Editing an antibody Fv against a bulb-type lectin domain-containing protein

The target is a bulb-type lectin domain-containing protein, represented by this sequence: MFSKLILLLTCVNFIWTFSNKLEPDSCLNRGQSIQSFNGCFQLIMQDDGNLVIYRLSKKEAIWASATDRTCSNRACMQGDGNFVVYDCQNKATWASGTNDHEGSSIYMQNDGNLVIYAWPSGRAIWASNTQTWC

The starting Fv, numbered sequentially along each of its VH and VL chains, is: VH: EVQLVQSGAEVKKPGSSVKVSCKASGGTFKKSAFSWVRQAPGQGLEWMGVIILILGETNYAQKFQGRVTITADESTSTAYMELSSLRSEDTAVYYCARSVGVSLQFDSWGQGTLVTVSS VL: NFMLTQPHSVSESPGKTVTISCTRSSGSIGRGYVQWYQQRPGSAPTTVIYENDERPSGVPDRFSGSIDSSSNSASLTISGLKTEDEADYYCQSYEYYDFISVFGGGTKLTVL

Predicted starting complex, target first:
């Protein structure tokens, strides 16, 4: 969630911080993404309505919601712990099914797995199961 | 079942740095988080920061921000804490503590490393 | 950040029950699980309670933990007190989303 731009008059230093997570009640709109901190894996809400994990080193899709060819336009980490893709009519087109886990966040991990952790326990309650090499 | 073995005691001068190691065995290192906790003589436990390996994320208590660096080496299953610009009040026993995944519930503790800062 | 406040000391006779409190200064006590650690002199801490009220393997069931939302606090209760229970006890909790942890100031338990 946190992108930081620091611009100094005597030098142009950009500190771009990409988020590796979505906190409760945060969404990815079309074209938006989160990325693992090692730079290898990206979760992106695509303009075609598909939510996709890419292995960036090989330009390879390793997971998808399969919501392409729909008017899906956002992926939301809901406050109830469910991670849901919604279309232009606010209909769910994909969901993790993890409601009843208030305060959960979803993380794009350095191992290529996308994981929802229940909070405050820290227990994994859903995963894409896409662990792979960088 | 997870065992944490720390490096030996150190005596340091003010203004220098110390790096304490914490070697883990008996578990999956990359699925762990390692916190560093210190205890000055006669005082309580004070959390310094954490490294969460599966995320590649570190977080530090505000008091230590800018002076502490927590790192890990997966090839040796070892976590490290480096504290810079040492002062006499940094004299303490430094513990590593392990938790599973992204949790901060410690299930294993190292034996502690005494760091003495004296002129 | 928040603070966790514990009494400096408590004492009780063998066979009796003692309760050690841990009060959170800001934000709900329920925003992070509470853990309890036992530390004997010269030794590293050991975990006696995690996830508010769970015991690790090997911790006797006379150790129990609880949460009280109305007082915004956690408690460690030790029943059937034994002389071997003399130690310092620390509560610990965290703020979710930022992976920041806090210890209470510690409580010295004396068994008279």
């Amino acid at each position: 969630m946190f992108s930081k731009l620091i611009l100094l008059l005597t030098c142009v230093n950009f500190i771009w911080t990409f988020s590796n997570k979505l906190e409760p009640d945060s969404c990815l709109n079309r074209g938006q993404s989160i990325q693992s901190f090692n730079g290898c894996f990206q979760l992106i809400m695509q303009d075609d309505g598909n939510l996709v994990i890419y292995r960036l080193s090989k330009k390879e899709a390793i997971w998808a919601s399969a919501t392409d060819r729909t008017c899906s336009n956002r992926a939301c980490m809901q406050g109830d712990g469910n991670f849901v893709v919604y279309d232009c009519q606010n209909k769910a087109t994909w969901a993790s099914g993890t409601n009843d886990h208030e305060g959960s966040s979803i993380y794009m991990q350095n191992d290529g797995n996308l994981v929802i952790y229940a909070w405050p326990s820290g227990r994994a309650i859903w995963a894409s199961n896409t662990q792979t090499w960088c | 079942e997870v065992q944490l073995v720390q490096s030996g005691a150190e005596v340091k001068k003010p203004g220098s740095s110390v790096k304490v190691s914490c070697k883990a065995s008996g578990g999956t290192f990359k699925k762990s988080a390692f916190s560093w906790v210190r205890q000055a003589p006669g005082q309580g436990l004070e959390w310094m920061g954490v490294i969460i390996l599966i995320l590649g994320e570190t977080n530090y208590a505000q008091k230590f921000q800018g002076r502490v660096t927590i790192t890990a080496d997966e090839s040796t299953s070892t976590a490290y804490m480096e504290l810079s610009s040492l002062r006499s009040e940094d004299t303490a026993v430094y513990y590593c503590a392990r938790s599973v995944g992204v949790s901060l519930q410690f299930d294993s503790w190292g034996q502690g490393t005494l760091v003495t800062v004296s002129s | 950040n928040f603070m966790l406040t514990q009494p400096h000391s408590v004492s009780e006779s063998p066979g009796k029950t003692v309760t050690i409190s841990c009060t959170r200064s800001s934000g709900s006590i329920g925003r992070g699980y509470v853990q309890w650690y036992q530390q004997r002199p010269g030794s590293a801490p050991t975990t006696v309670i995690y996830e508010n009220d769970e015991r690790p393997s090997g911790v006797p069931d006379r150790f129990s933990g609880s949460i009280d939302s109305s007082s915004n606090s956690a408690s460690l209760t030790i029943s059937g007190l034994k002389t071997e229970d003399e130690a310092d006890y620390y509560c610990q909790s965290y703020e979710y989303y930022d992976f920041i942890s806090v210890f209470g100031g510690g409580t010295k338990l004396t068994v008279l």

All structures and effects on binding described here are computed, and none is observed experimentally.

The first mutant changes VL Tyr96 to Leu in CDR-L3, where the tyrosine rests against target Trp119. It scores far above the starting design and becomes the template, the design on which further edits are made. The leucine contacts target Trp119, Pro120 and Gly122, while VL Arg31 and VL Tyr97 gain contact with the tryptophan and VL Tyr94 loses it. A smaller aliphatic side chain probably lets these loops settle more closely around the indole ring.

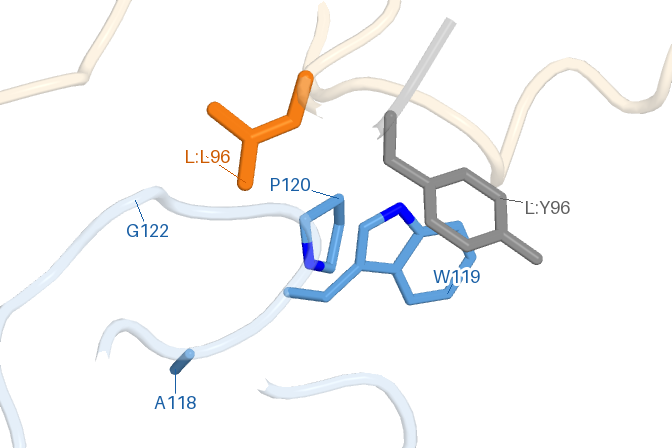
VL Tyr96 to Leu is shown with the old side chain in gray, the new one in orange, and target Trp119, Pro120 and Gly122 in blue. Only one of the repeated predictions is pictured each time, with dashes for its possible hydrogen bonds; only those that persist from model to model count as bonds in the text.

In CDR-H3, VH Ser103 to His replaces a residue that only grazes target Ser121 and Gly122. This mutant scores far below the template. No reliable bound arrangement emerges, perhaps because an imidazole ring needs more room than this target loop leaves.

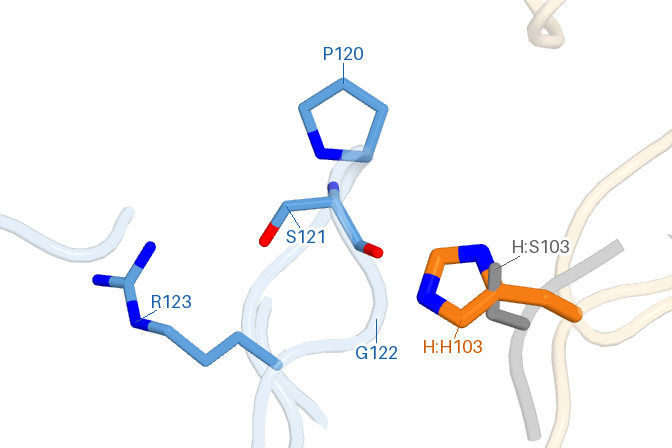
VH Ser103 to His is shown beside target Pro120, Ser121, Gly122 and Arg123.

VH Lys30 to Arg alters a CDR-H1 residue with no stable contact to the target. The mutant scores about level with the template, which is retained. The arginine reaches target Asp111, but despite their complementary charges, this contact seems to add little by itself.

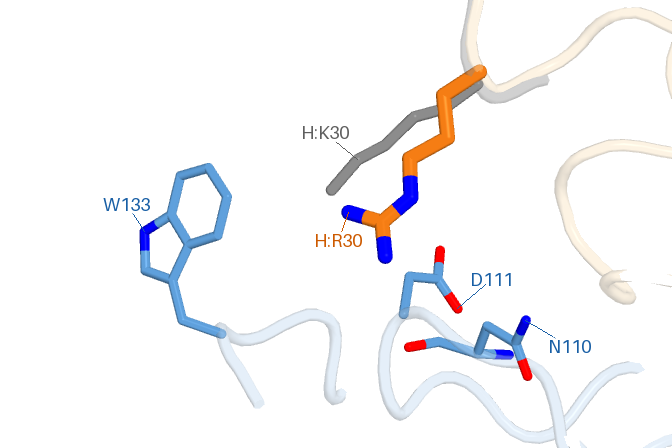
VH Lys30 to Arg is shown near target Asn110, Asp111 and Trp133.

VL Leu96 to Ile swaps the side chain lying against target Trp119, Pro120 and Gly122 for its isomer. The result scores far below the template. Isoleucine keeps only the tryptophan contact. Since the two residues share size and hydrophobic character, shape is the likely cause: isoleucine branches closer to the backbone and may fit the target loop less well.

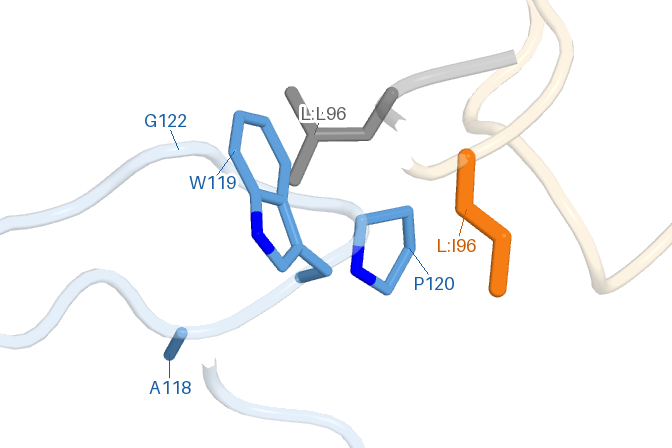
VL Leu96 to Ile is shown against target Trp119, Pro120 and Gly122.

The next mutant combines VH Leu55 to Tyr, VH Gly56 to Thr, VL Glu51 to Trp and VL Tyr97 to Val. In the template, the leucine meets target Tyr107, the glycine brushes target Phe37 and Asn110, and the glutamate forms a salt bridge with target Arg123. The tyrosine contacts target Pro24 and Trp119 and hydrogen-bonds to the backbone of target Gly103. Together the edits score far below the template. The complex cannot be modelled with confidence; losing the salt bridge or the tyrosine could contribute, but neither edit is isolated.

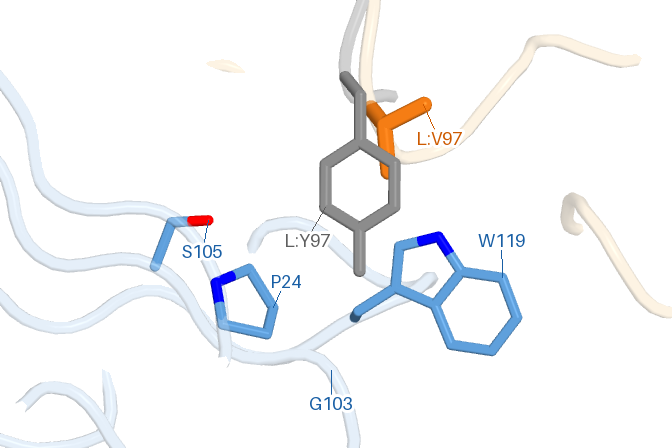
VL Tyr97 to Val is overlaid on the template's pose, with target Pro24, Gly103, Ser105 and Trp119.

Another mutant carries VH Gly56 to His, VH Val102 to Met, VH Gln105 to Tyr and VL Arg31 to Met. The glycine lies near target Phe37 and Asn110, the valine against target Tyr117 and Gly122, and the arginine against target Trp119, while the glutamine hydrogen-bonds to the backbone of target Ser121. It scores far below the template. Its placement is uncertain, although enlarging three VH side chains at once may crowd the interface.

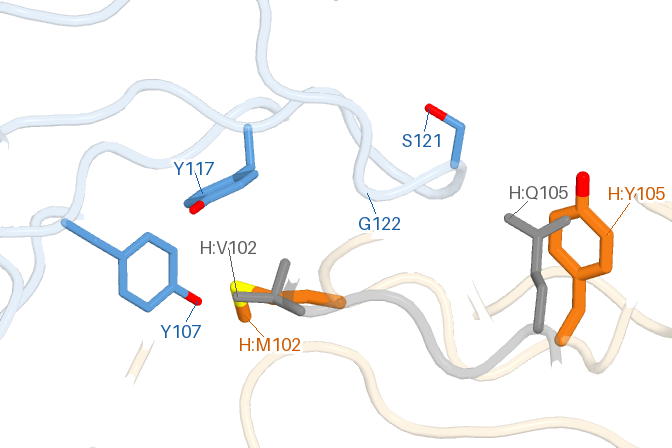
VH Val102 to Met and VH Gln105 to Tyr are shown with target Tyr107, Tyr117, Ser121 and Gly122.

VH Ile54 to Tyr is then joined by VH Gly56 to Thr, VH Val102 to Ile and VL Arg31 to Phe. VH Ile54 contacts target Gln109 and Asp111 and shares a backbone hydrogen bond with target Asn110; the other three sit as just described. This combination scores far below the template. VH Tyr54 loses target Asp111, and VH Thr56 hydrogen-bonds to target Asn110 and meets target Phe37, which VH Glu57 releases. VH Ile102 adds a backbone bond to target Gly122, and VL Phe31 stays on target Trp119. Extra bulk in CDR-H2 may cost more than the new bonds return.

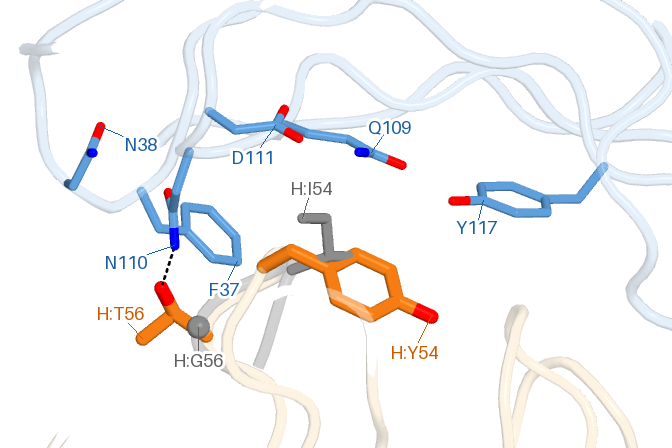
VH Ile54 to Tyr and VH Gly56 to Thr are shown with target Phe37, Gln109, Asn110 and Asp111.

A further mutant makes VH Leu55 to Phe, VH Glu57 to Phe, VL Tyr33 to Phe and VL Tyr97 to Leu. On the target, the old residues respectively touch Tyr107; Phe37; Pro120 and Ser121; and Pro24, Gly103 and Trp119. It scores far below the template. The phenylalanines preserve their predecessors' contacts, with VH Phe55 adding target Gln109 and Tyr117, but VL Leu97 keeps only target Trp119. Added hydrophobic surface apparently fails to offset the loss of polar groups, including the hydrogen bond to target Gly103.

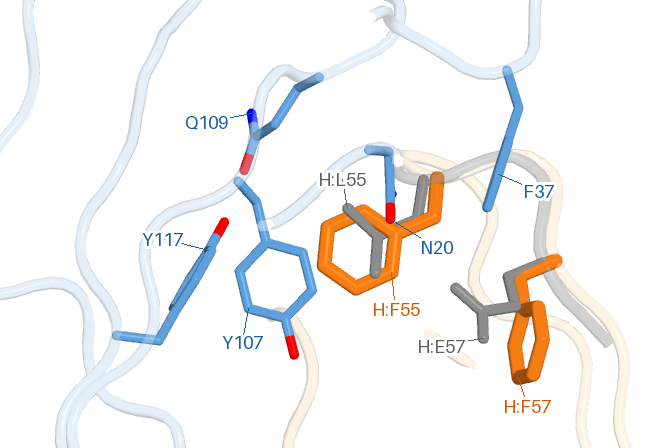
VH Leu55 to Phe and VH Glu57 to Phe are shown with target Phe37, Tyr107, Gln109 and Tyr117.

VH Lys30 to Arg returns alongside VH Ile54 to Val, VH Val102 to Ile and VL Tyr33 to His. The lysine has no regular partner, the isoleucine lies along target Gln109 to Asp111, the valine meets target Tyr117 and Gly122, and the tyrosine covers target Pro120 and Ser121. Scoring above the template, this mutant replaces it, and all four edits carry forward. VH Arg30 takes up target Asp111 as VH Val54 releases it, VH Ile102 contacts target Tyr107 and Tyr117, and VL His33 keeps the tyrosine's partners. New hydrogen bonds join VH Glu57 to target Asn20 and VL Tyr97 to the backbone of target Ser105. These modest changes in shape may jointly improve the fit.

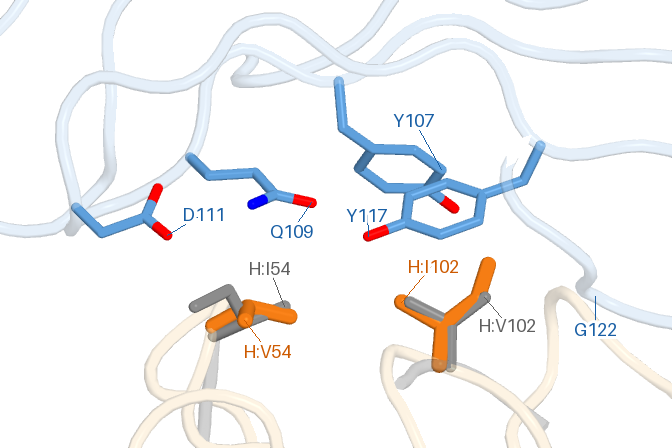
VH Ile54 to Val and VH Val102 to Ile are shown with target Tyr107, Gln109, Asp111 and Tyr117.

The following mutant has VL Gly30 to Tyr, VL Arg31 to Trp, VL Leu96 to His and VL Tyr97 to Ala. All four old residues border target Trp119, the glycine only lightly, and the tyrosine now hydrogen-bonds to the target backbone at Gly103, Ser105 and Tyr117. The set scores far below the template. No dependable pose is found, plausibly because the edits remove the tyrosine side chain while rebuilding the packing around target Trp119.

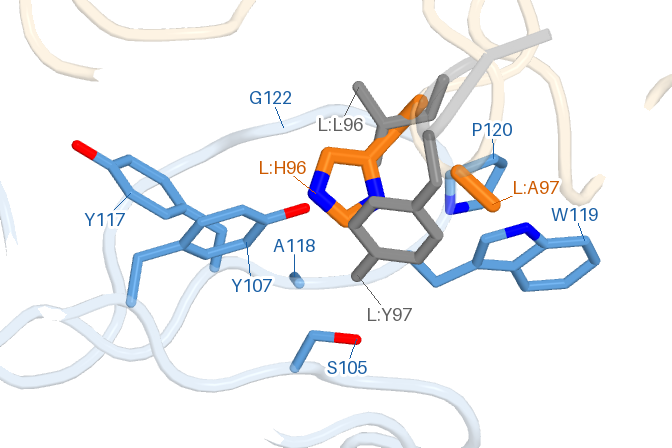
VL Leu96 to His and VL Tyr97 to Ala are shown with target Ser105, Tyr117, Trp119 and Pro120.

VL Leu96 to Phe and VL Tyr97 to Asp again alter the pair on target Trp119, now with VH Lys31 to Arg and VH Ser103 to Thr. The lysine skims target Gln131, and the serine target Ser121 and Gly122. This mutant also scores far below the template. Both VH replacements remain peripheral, and VL Phe96 contacts target Tyr117, Trp119 and Gly122. VL Asp97 loses the tyrosine's hydrogen bonds and scarcely reaches target Trp119, suggesting that a short carboxylate is ill suited to this aromatic surface.

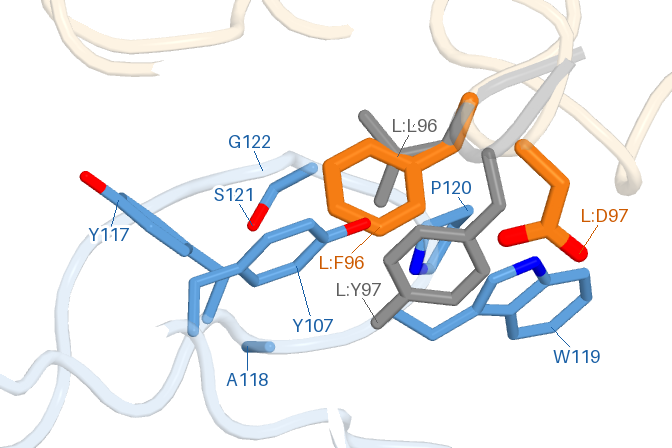
VL Leu96 to Phe and VL Tyr97 to Asp are shown with target Tyr107, Tyr117, Trp119 and Gly122.

Next come VH Arg30 to Ser, VH Leu55 to Tyr, VL Gly30 to Glu and VL Tyr94 to His. The arginine contacts target Asp111 and the leucine target Tyr107; the glycine grazes target Trp119 and Pro120, and the tyrosine rests on that proline and bonds to its backbone. The mutant scores far below the template. VH Tyr55 gains target Asn20 and Phe37, but VH Ser30 disengages, VL His94 keeps only the hydrogen bond, and VH Glu57 loses its bond to target Asn20. The scattered losses probably outweigh the local gain.

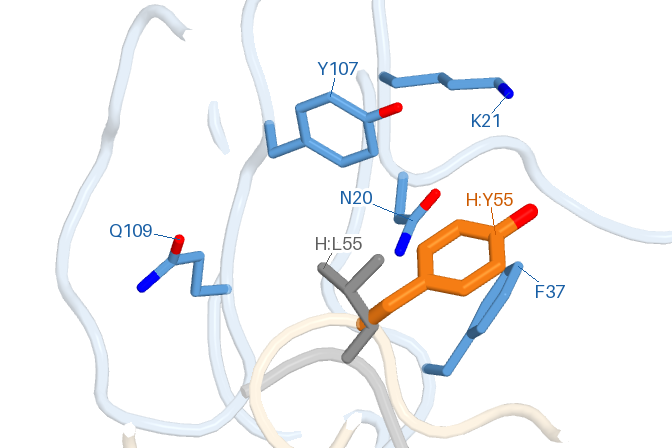
VH Leu55 to Tyr is shown among target Asn20, Phe37 and Tyr107.

Another combination is VH Val54 to Tyr, VH Gly101 to Leu, VL Arg31 to Ile and VL Glu51 to Tyr. The valine adjoins target Gln109 and Asn110, the glycine brushes target Tyr117, the arginine meets target Trp119, and the glutamate pairs with target Arg123. It scores far below the template. Without a trustworthy model of the complex, crowding and the missing salt bridge remain only candidate explanations.

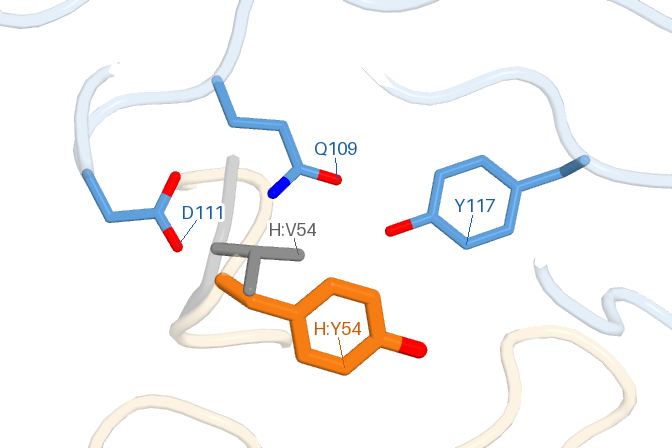
VH Val54 to Tyr is overlaid on the template's pose, with target Gln109, Asp111 and Tyr117.

VH Lys31 to Asp, VH Gln105 to Val, VL Gly30 to Arg and VL Phe99 to Lys are made together. The glutamine hydrogen-bonds to the backbone of target Ser121, whereas the lysine only skims target Gln131, the glycine target Trp119 and Pro120, and the phenylalanine target Tyr107. The mutant scores above the template and takes its place with all four edits. VH Asp31 and VH Val105 make no lasting contact, VL Arg30 stays marginal, and VL Lys99 approaches the like charge of target Lys21. Elsewhere, VH Arg30 gains a hydrogen bond to the backbone of target Thr132, and VL Tyr97 gains one to target Ser105 while losing target Tyr107 and Tyr117. These mixed changes do not readily explain the improvement.

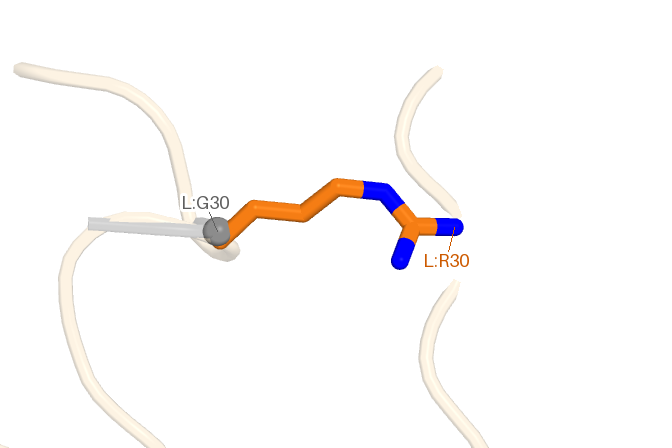
VL Gly30 to Arg is shown with no target residue close enough to be drawn.

A mutant confined to VL has Gly32 to Leu, Tyr94 to Asp, Leu96 to Tyr and Tyr97 to Trp. The first three old residues touch target Pro120, the glycine faintly, and VL Tyr97 engages target Gly103, Ser105 and Trp119. It scores far below the template. VL Tyr96 keeps the leucine's partners, but VL Leu32 and VL Asp94 hold no contact, and VL Trp97 lies on target Pro24 and Trp119 without hydrogen bonds. Losing the bonds of both original tyrosines is a plausible cause.

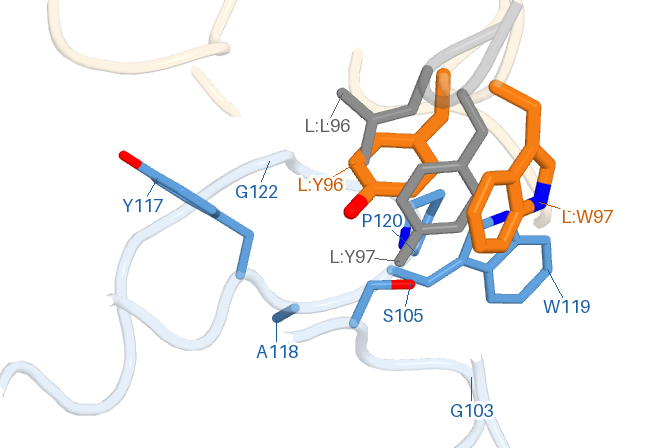
VL Tyr97 to Trp and VL Leu96 to Tyr are shown with target Gly103, Ser105, Trp119 and Pro120.

VL Tyr94 to Trp, made alone, replaces the residue that leans on target Pro120 and bonds to its backbone. The mutant scores roughly even with the template and is not adopted. The tryptophan contacts target Ser121 instead, VL Lys99 hydrogen-bonds to target Tyr107, and VH Glu57 loses its contacts. The bond to target Pro120 thus appears replaceable when other contacts compensate.

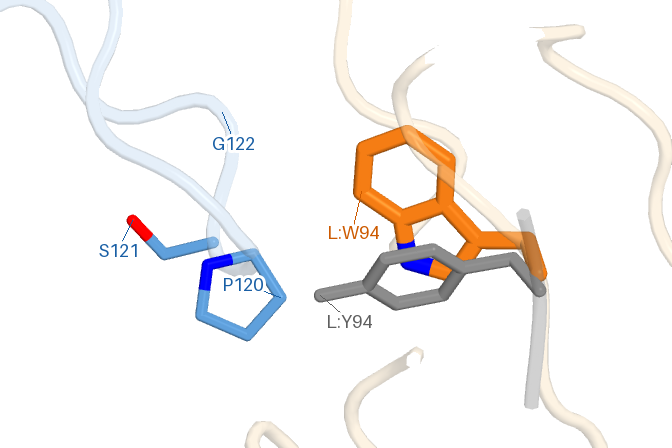
VL Tyr94 to Trp is shown beside target Pro120, Ser121 and Gly122.

VH Arg30 to Lys, VH Leu53 to Ala and VH Gly101 to Lys are combined with VL Tyr94 to Phe. The arginine engages target Asp111, Thr132 and Trp133, the leucine grazes target Asn110, the glycine grazes target Tyr117, and the tyrosine holds target Pro120. This mutant scores below the template. VH Lys101 settles against target Tyr117, but VH Lys30 loses the arginine's partners, VH Ala53 has none, and VL Phe94, lacking a hydroxyl, loses its hydrogen bond. The new packing probably falls short of repaying these losses.

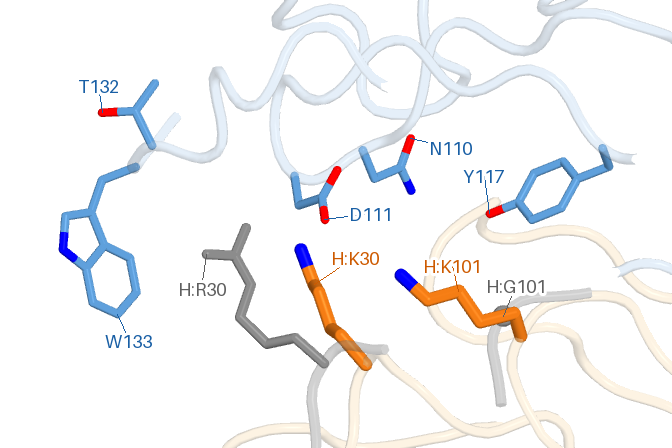
VH Arg30 to Lys and VH Gly101 to Lys are shown with target Asp111, Tyr117, Thr132 and Trp133.

The best design overall is the standing template, which scores far above the start and has a confidently predicted interface. It carries Arg30, Asp31, Val54, Ile102 and Val105 in VH, and Arg30, His33, Leu96 and Lys99 in VL.

Its sequence is: VH: EVQLVQSGAEVKKPGSSVKVSCKASGGTFRDSAFSWVRQAPGQGLEWMGVIILVLGETNYAQKFQGRVTITADESTSTAYMELSSLRSEDTAVYYCARSVGISLVFDSWGQGTLVTVSS VL: NFMLTQPHSVSESPGKTVTISCTRSSGSIRRGHVQWYQQRPGSAPTTVIYENDERPSGVPDRFSGSIDSSSNSASLTISGLKTEDEADYYCQSYELYDKISVFGGGTKLTVL

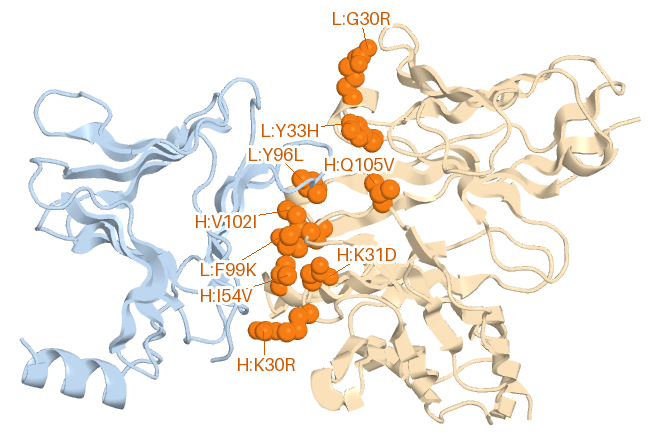
The whole final complex is shown with the target in pale blue, the binder in pale orange, and side chains that differ from the start as orange spheres.

The predictions favor a binder that closely fits the target loop from Trp119 to Arg123. Leucine at VL 96 has the clearest support, since single edits place it far above both tyrosine and isoleucine. Beside it, the favored designs keep VL Tyr97, which combines contact with target Trp119 and hydrogen bonds to target Gly103 and Ser105. They also have tyrosine or tryptophan at VL 94, a ring at VL 33, VL Arg31 on target Trp119, and VL Glu51 opposite target Arg123.

In VH, the predictions favor moderate aliphatic side chains at 54, 55 and 102 against target Tyr107, Gln109 and Tyr117, glutamate at 57 near target Asn20, and arginine at 30 near target Asp111, though that arginine alone brings no gain. Most of these preferences come from combined edits and remain tentative. Predicted binding falls in mutants that put aromatic rings at VH 54 to 57, enlarge VH Ser103, replace VL Tyr97 or remove the salt bridge, even when they gain contacts elsewhere.